Engineer: The target is a small secreted protein from Lasiosphaeriaceae: MFLNPAIVAAFTLASSTFASLTTAADPDQLAKRFDGTCRIIKDSLWHYIVTIPGDGHPGCGGALLDNIRGTGYQPQNWGAGPLSNGGCETSFALPAGSADAVNRGFQAAFGGTAGC

The starting antibody Fv, numbered sequentially along each chain, is: VH: DVQLQESGPSLVKPSQTLSLTCSVTGDSNRFVVLSWIRKFPGNRLEYMGYVLYSGFAYYNPSLKSRISITRDTSKNQYYLDLNSVTTEDTATYYCANTVGDYWGQGTLVTVSA VL: DIVLTQSPATLSVTPGNSVSLSCRASQSVGKGLHWYQQKSHESPRLLIKYISTLNSGIPSRFSGSGSGTDFTLSINSVETEDFGMYFCQQNKDGTETFGGGTKLEIK

In silico complex, binder last:
């Protein structure tokens, strides 16, 4: 759950859900939640597939990558690409037990949870 | 504009290997997950497996002993190999990124003596 | 393995009436449950992702609901273009499976 007023304010200036006239609340932006989705294939490394609902452009996912690195983890085999529906699909590998770092990185980047 | 297209043989004999190629064309789209799905006569779908951008592949356990899914990023191509086929492998084969709703047109492969 | 059981196998409906299609999972799939439509001689298309999120371009007469192991696709006021096969699919973690499908046909 994204509850940080500073983060909400930053998103509200560029986003929705929750906002002069120049920043009129767009229902889509107000309803926009930066919660992602997370799939984990647990092998010797944990392989993550994480989606980001509002980051669907070429080269997407960089904010997630940077913020996971900010937790002290180095994602291996990073891949990212836009989805036709406006989201971003990412994949990468981390050591077993790394789910909290992925969720913290997602929170730092987007204010929500990846749901790992 | 992104397109997927399956190619390969339409007829394969029992005990042989079925080999298919998925070619991805269009703007610089790059699939993180590329899946193979097949539709049997009688309209049942089976998810065969996928390959991640890294080359890591996951397979349906029912196929694990016979299947290989790989990719060549320089050609933007993805491959399905299914060994030791029987007539029960007759199906229409699709490549897809299902979360992004990208599908090939499908290719019918018949396994017959 | 997670098994998805769809019911009924065939559903006959007069256009204009509403229907519900059931998908039951053998174990919890969390939010990783999706619905696809496939018409004759076409590729599947995504209708509903993550239980209840309507995919872009899908008419609002389609909706999804459910949780845990029990899921429903609803079609309000079925139109003639809606006839065909409907599949649920799970992708909760590394495993993925399709349900057996429900054929929606004209009564």
């Amino acid at each position: 759950m994204f509850l940080n007023p500073a983060i909400v304010a930053a998103f509200t200036l560029a986003s929705s859900t929750f906002a002069s006239l120049t920043t009129a609340a767009d229902p889509d932006q107000l309803a926009k939640r930066f919660d992602g989705t997370c799939r984990i294939i647990k092998d010797s490394l944990w392989h993550y597939i994480v989606t980001i609902p509002g980051d669907g452009h070429p080269g997407c996912g960089g904010a997630l990558l940077d913020n996971i690195r900010g937790t002290g983890y180095q994602p291996q085999n990073w891949g990212a690409g836009p989805l036709s529906n406006g989201g971003c699909e990412t994949s990468f590998a981390l050591p077993a037990g790394s789910a909290d770092a992925v969720n913290r990185g997602f929170q730092a980047a987007f204010g929500g949870t990846a749901g790992c | 504009d992104v397109q997927l297209q399956e190619s390969g043989p339409s007829l394969v004999k029992p005990s042989q290997t079925l080999s298919l190629t998925c070619s991805v064309t269009g703007d610089s789209n790059r699939f993180v997950v590329l899946s193979w799905i097949r539709k049997f006569p009688g309209n049942r779908l089976e998810y065969m497996g996928y390959v991640l951008y890294s080359g890591f592949a996951y397979y349906n356990p029912s196929l694990k002993s016979r299947i290989s899914i790989t990719r060549d990023t320089s050609k933007n191509q993805y491959y399905l190999d299914l060994n030791s086929v029987t007539t029960e492998d007759t199906a229409t084969y699709y490549c897809a990124n299902t979360v992004g709703d990208y599908w090939g047109q499908g290719t019918l492969v018949t396994v017959s003596a | 393995d997670i098994v998805l059981t769809q019911s009924p196998a065939t559903l006959s409906v007069t256009p204009g009436n509403s229907v519900s299609l059931s998908c039951r999972a053998s174990q919890s799939v969390g939010k990783g449950l999706h619905w696809y439509q496939q018409k004759s001689h076409e590729s599947p298309r995504l209708l509903i992702k993550y239980i209840s999120t309507l995919n872009s371009g899908i008419p609002s007469r389609f909706s999804g609901s459910g949780s845990g192991t029990d899921f429903t696709l609803s079609i309000n006021s079925v139109e003639t273009e809606d006839f065909g096969m409907y599949f649920c699919q799970q992708n909760k973690d590394g495993t993925e499976t399709f349900g057996g499908g429900t054929k929606l046909e004209i009564k």

Analyst: Every structure and effect discussed here is computed, not measured.

Engineer: What does heavy-chain Asp101→Glu / light-chain Gly94→Ser do?

Analyst: It is predicted to improve binding. In CDR-H3, Asp101 only grazes target Ser84, whereas the longer Glu hydrogen-bonds to it, including its backbone. Ser94 in CDR-L3 remains peripheral, and heavy-chain Asn97 and Gly100 lose hydrogen bonds. The extra reach may help, though neither mutation is isolated. Both carry forward.

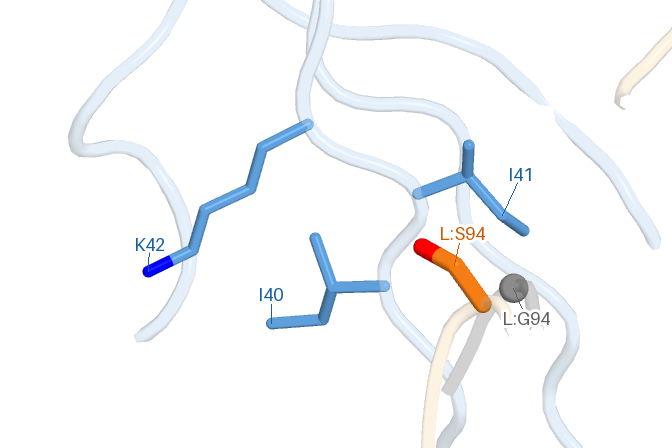
Light-chain Gly94→Ser near target Ile40, Ile41 and Lys42, with old side chains gray, new ones orange and the target blue. The close-ups each come from a single predicted structure, whose polar contacts are dashed; the description keeps to bonds found in a majority of the models.

Engineer: And light-chain Asn91→Asp / Asp93→Ser?

Analyst: Predicted binding is much weaker than for the best design so far. Both original CDR-L3 residues hydrogen-bond through their backbones to target Arg39, and Asn91 also rests against it. The mutant cannot be placed reliably, so its contacts are unknown.

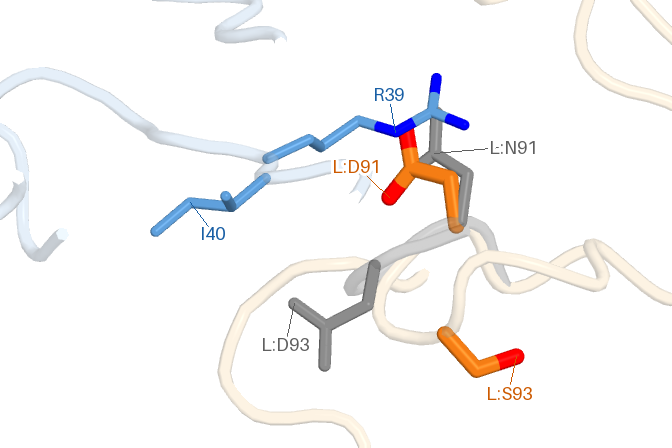
Light-chain Asn91→Asp / Asp93→Ser laid onto the earlier pose, by target Arg39 and Ile40.

Engineer: How about heavy-chain Val32→Leu / Tyr53→Leu?

Analyst: That is predicted to be neutral. In CDR-H1, Leu32 trades target Ala80 for Ser91 while keeping Gly79, Glu89 and Thr90. In CDR-H2, Leu53 gives up the tyrosine's contact with target Trp78 and only brushes Gly79. The pair is not kept.

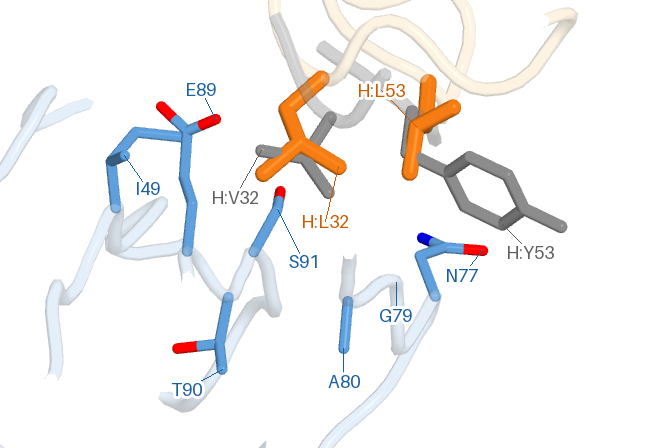
Heavy-chain Val32→Leu / Tyr53→Leu with target Gly79, Ala80, Glu89 and neighbors.

Engineer: What happens with light-chain Ser56→His / Asp93→Ile?

Analyst: The mutant is predicted to bind more weakly. Ser56 in CDR-L2 skims target Ser84 and Asn85, and Asp93 bonds to Arg39; neither replacement holds a stable contact. Losing the Arg39 bond is a plausible cause, but the effects cannot be separated.

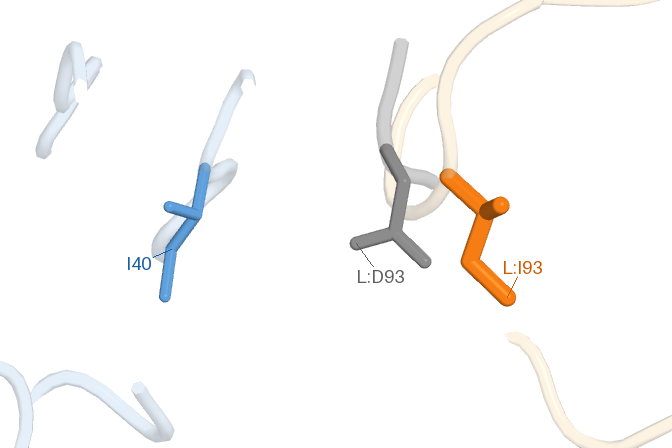
Light-chain Asp93→Ile beside target Ile40.

Engineer: What about heavy-chain Val32→Asp / light-chain Tyr50→Asn?

Analyst: The calculation strongly disfavors it and yields no trustworthy arrangement. Val32 nestles against target Glu89, where another carboxylate could be repelled, and Asn lacks the ring that Tyr50 in CDR-L2 lays against target Thr37. Either could matter.

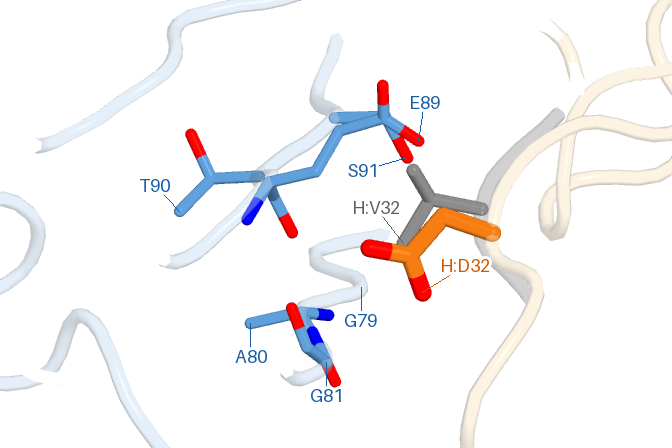
Heavy-chain Val32→Asp among target Gly79, Ala80, Glu89 and Thr90.

Engineer: And heavy-chain Arg30→Pro alone?

Analyst: It is predicted to be beneficial. Arg30 lightly touches target Ala80 and Gly81, while Pro makes no lasting contact. Nearby, heavy-chain Val32 shifts from target Gly79 to Ser91. Removing a long, charged side chain or reshaping CDR-H1 may help. This becomes the best design so far.

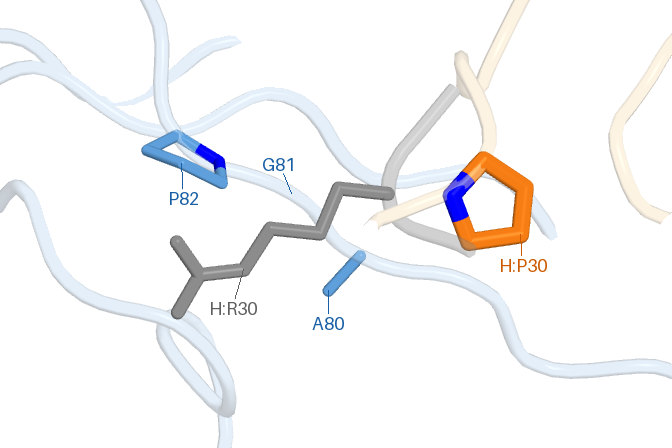
Heavy-chain Arg30→Pro near target Ala80, Gly81 and Pro82.

Engineer: What comes of heavy-chain Leu52→Thr / light-chain Asn91→Ser?

Analyst: It is predicted to impair binding severely. Leu52 in CDR-H2 covers target His47 and Ile49, and Asn91 lies against Arg39. Shorter side chains might leave gaps at both patches, but the modelled complex is too uncertain to tell.

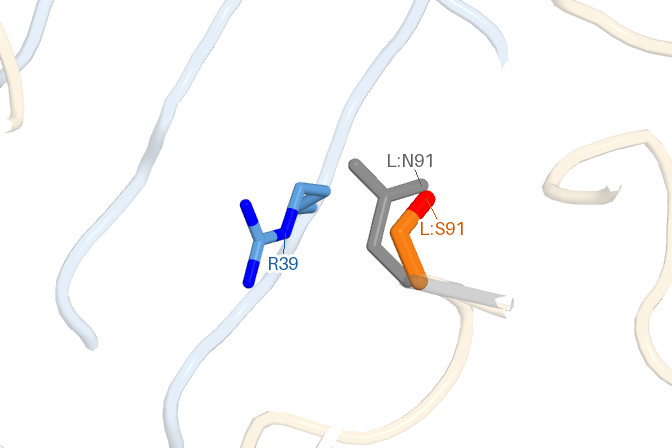
Light-chain Asn91→Ser laid onto the earlier pose, beside target Arg39.

Engineer: How does light-chain Tyr50→Arg / Asp93→Pro fare?

Analyst: Predicted binding is far weaker. Arg50 still meets target Thr37, but Pro93 merely leans on target Ile40, losing Asp93's hydrogen bonds to Arg39 and the Ile40 backbone. Proline constrains a loop and has no amide hydrogen, which may contribute, as may the added positive charge.

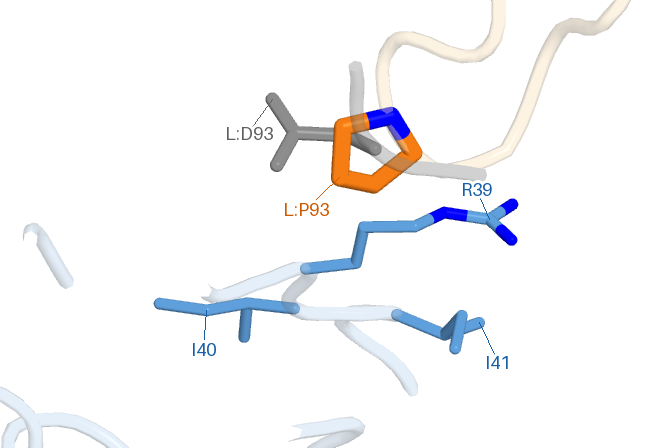
Light-chain Asp93→Pro with target Arg39, Ile40 and Ile41.

Engineer: What about light-chain Glu96→Ser?

Analyst: The calculation heavily disfavors it. Glu96 in CDR-L3 forms a salt bridge with target Arg39. Ser, short and uncharged, makes no stable contact, and the antibody sits differently. This single mutation suggests that the charge pair anchors the complex.

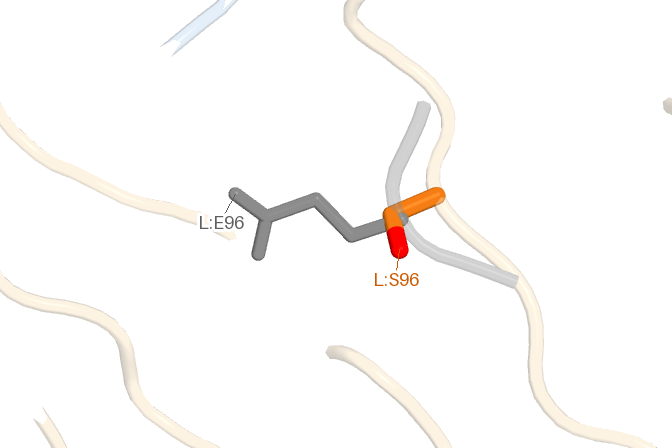
Light-chain Glu96→Ser, with the old binder laid onto the new pose and no target residue close enough to draw.

Engineer: And heavy-chain Val32→Thr / light-chain Asn91→Trp?

Analyst: This mutant is predicted to bind much more weakly. Thr32 gains a hydrogen bond to target Glu89, but leaves Thr90 and Ser91, and heavy-chain Thr98 loses its own bond to Glu89. Trp91 still touches target Arg39 without the backbone hydrogen bond, perhaps because its bulk displaces the loop.

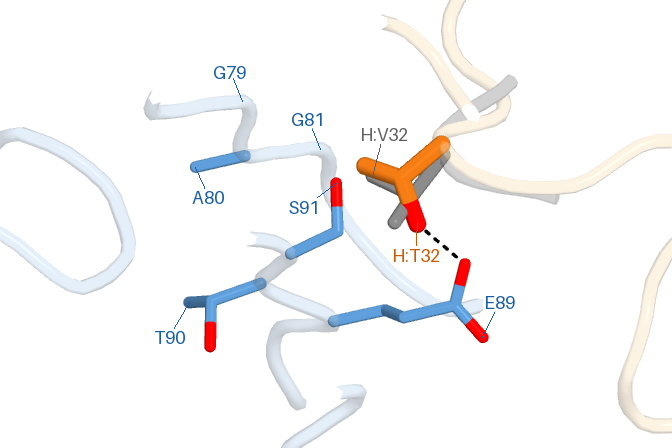
Heavy-chain Val32→Thr near target Gly79, Ala80 and Glu89.

Engineer: What does heavy-chain Phe56→Leu / Tyr58→Gly do?

Analyst: It is predicted to be highly deleterious. In CDR-H2, Phe56 spans target Ile41, Asp43 and His47, and Tyr58 also covers Ile41. Leu reaches only His47, and Gly nothing. The broad rings probably suit this partly hydrophobic surface, though their shares are unknown.

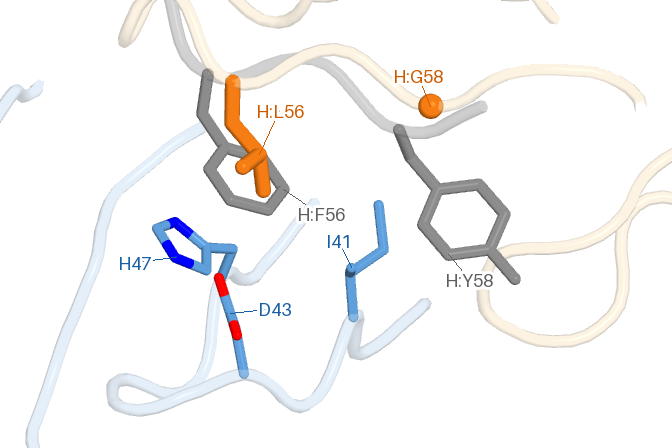
Heavy-chain Phe56→Leu / Tyr58→Gly opposite target Ile41, Asp43 and His47.

Engineer: What about heavy-chain Val32→Leu by itself?

Analyst: Predicted binding is weaker. Leu exchanges target Ala80 for Gly79, while heavy-chain Leu52 leaves target Ile49 and heavy-chain Thr98 leaves Glu89. The larger side chain may nudge neighboring loops. The earlier neutral mutant also had Leu53 and Arg30, so context may matter.

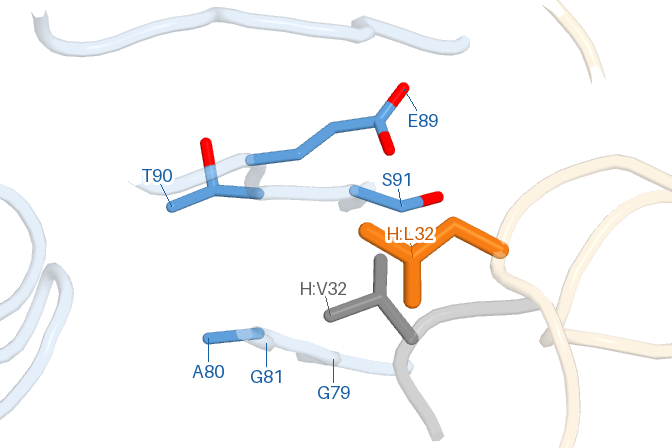
Heavy-chain Val32→Leu among target Gly79, Ala80, Glu89 and Ser91.

Engineer: And light-chain Asp93→Tyr / Glu96→Ala?

Analyst: Predicted binding is much weaker, with no dependable binding geometry. Both acidic residues engaging target Arg39 are replaced, so the salt bridge cannot form. That fits the Glu96→Ser result.

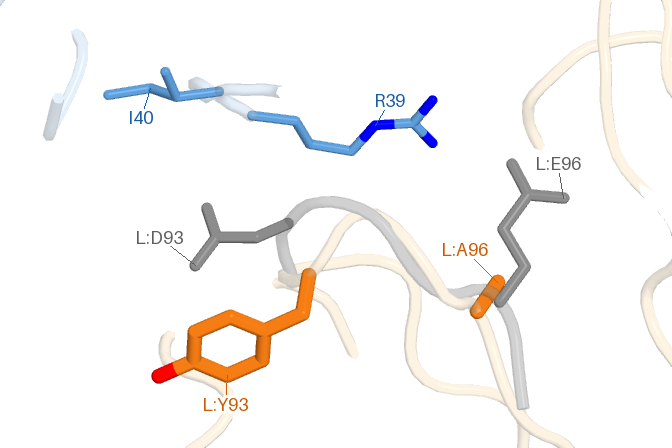
Light-chain Asp93→Tyr / Glu96→Ala with target Arg39 and Ile40.

Engineer: How about heavy-chain Thr98→Met / Glu101→Phe?

Analyst: The calculation favors it. In CDR-H3, Thr98's hydrogen bond to target Glu89 and Glu101's to Ser84 disappear, and neither replacement contacts the target steadily. However, heavy-chain Asn97 and the Val32 backbone now bond to Glu89, and heavy-chain Asn29 meets target Pro82. The benefit may come indirectly, through loop arrangement. Both mutations join the best design so far.

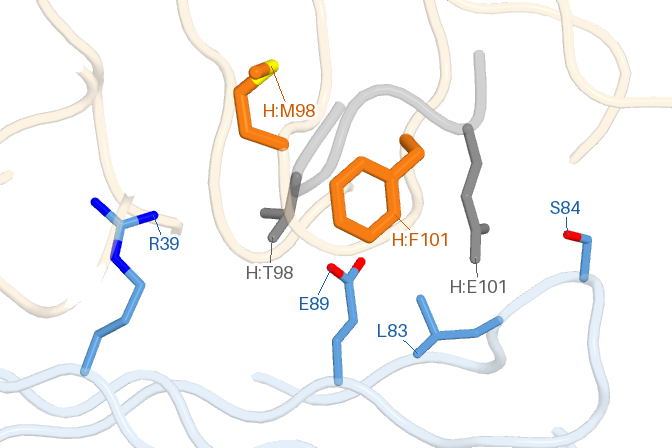
Heavy-chain Thr98→Met / Glu101→Phe with target Arg39, Leu83, Ser84 and Glu89.

Engineer: What does light-chain Asp93→Ser do alone?

Analyst: It is predicted to impair binding greatly. Ser loses the hydrogen bonds to target Arg39 and Ile40, and light-chain Asn91 fits less closely against Arg39. New bonds from light-chain Lys92 to the backbones of target Cys38 and Gly115 evidently do not compensate. Although Asp93 bonds to Arg39 through its backbone, its side chain may position the loop and complement the charge.

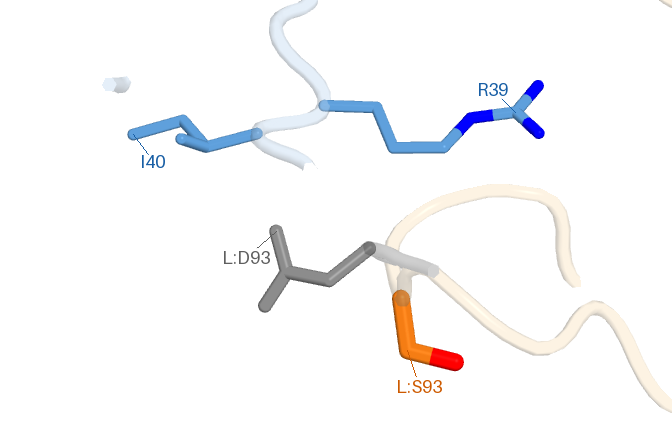
Light-chain Asp93→Ser beside target Arg39 and Ile40.

Engineer: And heavy-chain Pro30→Asn?

Analyst: Predicted binding is essentially unchanged, and Pro stays. It only grazes target Glu89, and Asn makes no persistent contact. The earlier gain may therefore owe more to removing Arg than to proline's rigidity.

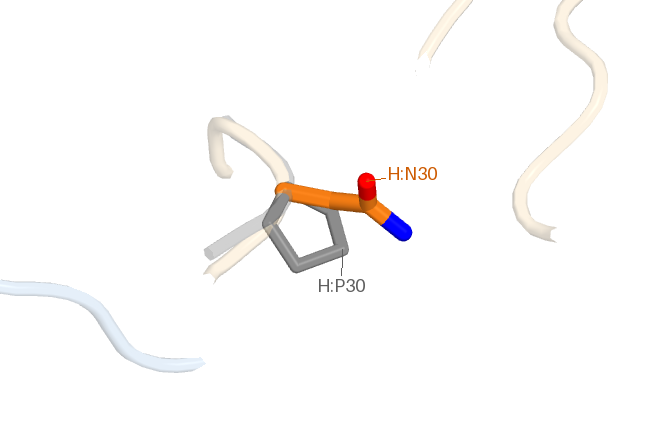
Heavy-chain Pro30→Asn, with no target residue close enough to draw.

Engineer: What about heavy-chain Leu52→Ile / Ser54→Lys?

Analyst: The pair is predicted to be strongly deleterious. Ile52 keeps target Ile49 but swaps His47 for Ser91, while Lys54, like Ser, touches Asn77. Light-chain Asp93 also loses its bond to target Ile40. Altered branching or lysine's bulk may disturb the fit, but the contacts hardly explain so large an effect.

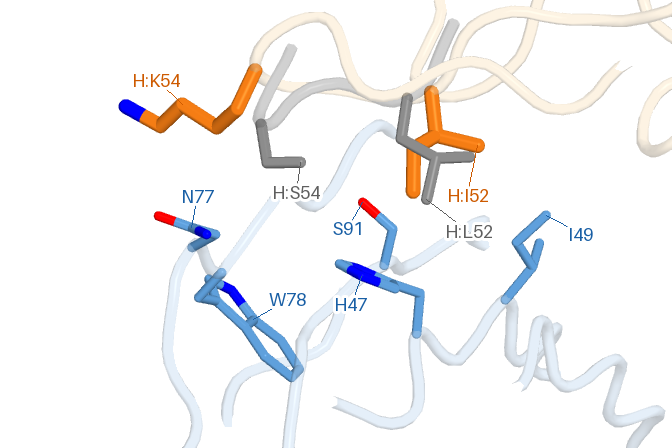
Heavy-chain Leu52→Ile / Ser54→Lys near target His47, Ile49, Asn77 and Ser91.

Engineer: And heavy-chain Leu52→Asn / light-chain Thr95→Gln?

Analyst: The mutant is predicted to bind far more weakly. Asn52 abandons target His47 and Ile49 for hydrogen bonds to Ser91 and the Asn77 backbone. The antibody shifts, pulling heavy-chain Tyr53 off target Trp78, while light-chain position 95 stays marginal. The polar bonds seem a poor substitute for leucine's hydrophobic fit, although Gln95 may contribute.

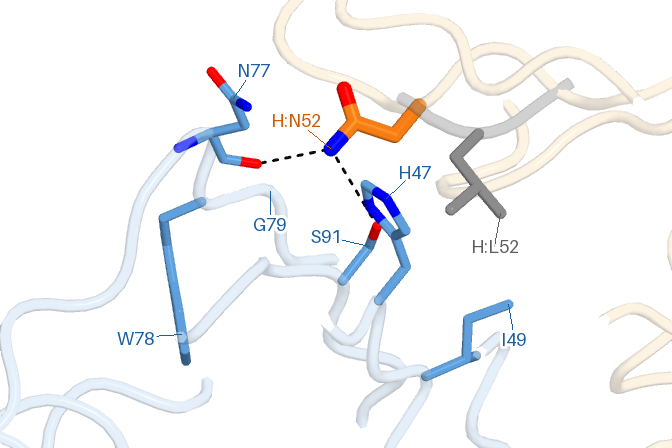
Heavy-chain Leu52→Asn with target His47, Ile49, Asn77 and Ser91.

Engineer: Which design is best overall?

Analyst: The one carrying heavy-chain Arg30→Pro / Thr98→Met / Asp101→Phe and light-chain Gly94→Ser. It is predicted to bind much more tightly than the start, with a confidently modelled interface: VH: DVQLQESGPSLVKPSQTLSLTCSVTGDSNPFVVLSWIRKFPGNRLEYMGYVLYSGFAYYNPSLKSRISITRDTSKNQYYLDLNSVTTEDTATYYCANMVGFYWGQGTLVTVSA VL: DIVLTQSPATLSVTPGNSVSLSCRASQSVGKGLHWYQQKSHESPRLLIKYISTLNSGIPSRFSGSGSGTDFTLSINSVETEDFGMYFCQQNKDSTETFGGGTKLEIK

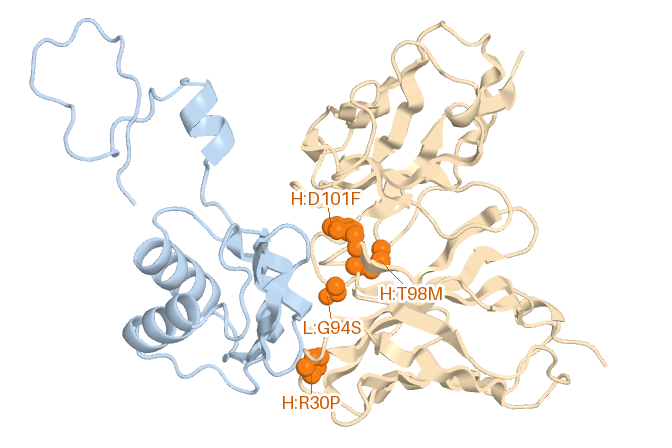
The final complex, with the target pale blue, the binder pale orange and side chains that differ from the start as orange spheres.

Engineer: What does this target want from a binder?

Analyst: The predictions favor acidic partners around target Arg39. Light-chain Glu96 supplies the salt bridge and Asp93 bonds to Arg39 and Ile40; replacing either alone with Ser is very costly. Keeping light-chain Asn91, and Tyr50 against target Thr37, also looks preferable, though both change only in pairs.

On the heavy chain, the calculation favors hydrophobic cover for target Ile41, His47 and Ile49, from Leu52 and aromatic residues at 56 and 58, again on paired evidence. It prefers compact Val32 against target Ala80 and Glu89 to Ser91, with Asn97 bonding to Glu89.

The predicted gains come at peripheral positions, such as heavy-chain 30, 98 and 101. The predictions argue against removing the acids near Arg39, stripping the CDR-H2 rings, or trading close hydrophobic contact for new hydrogen bonds.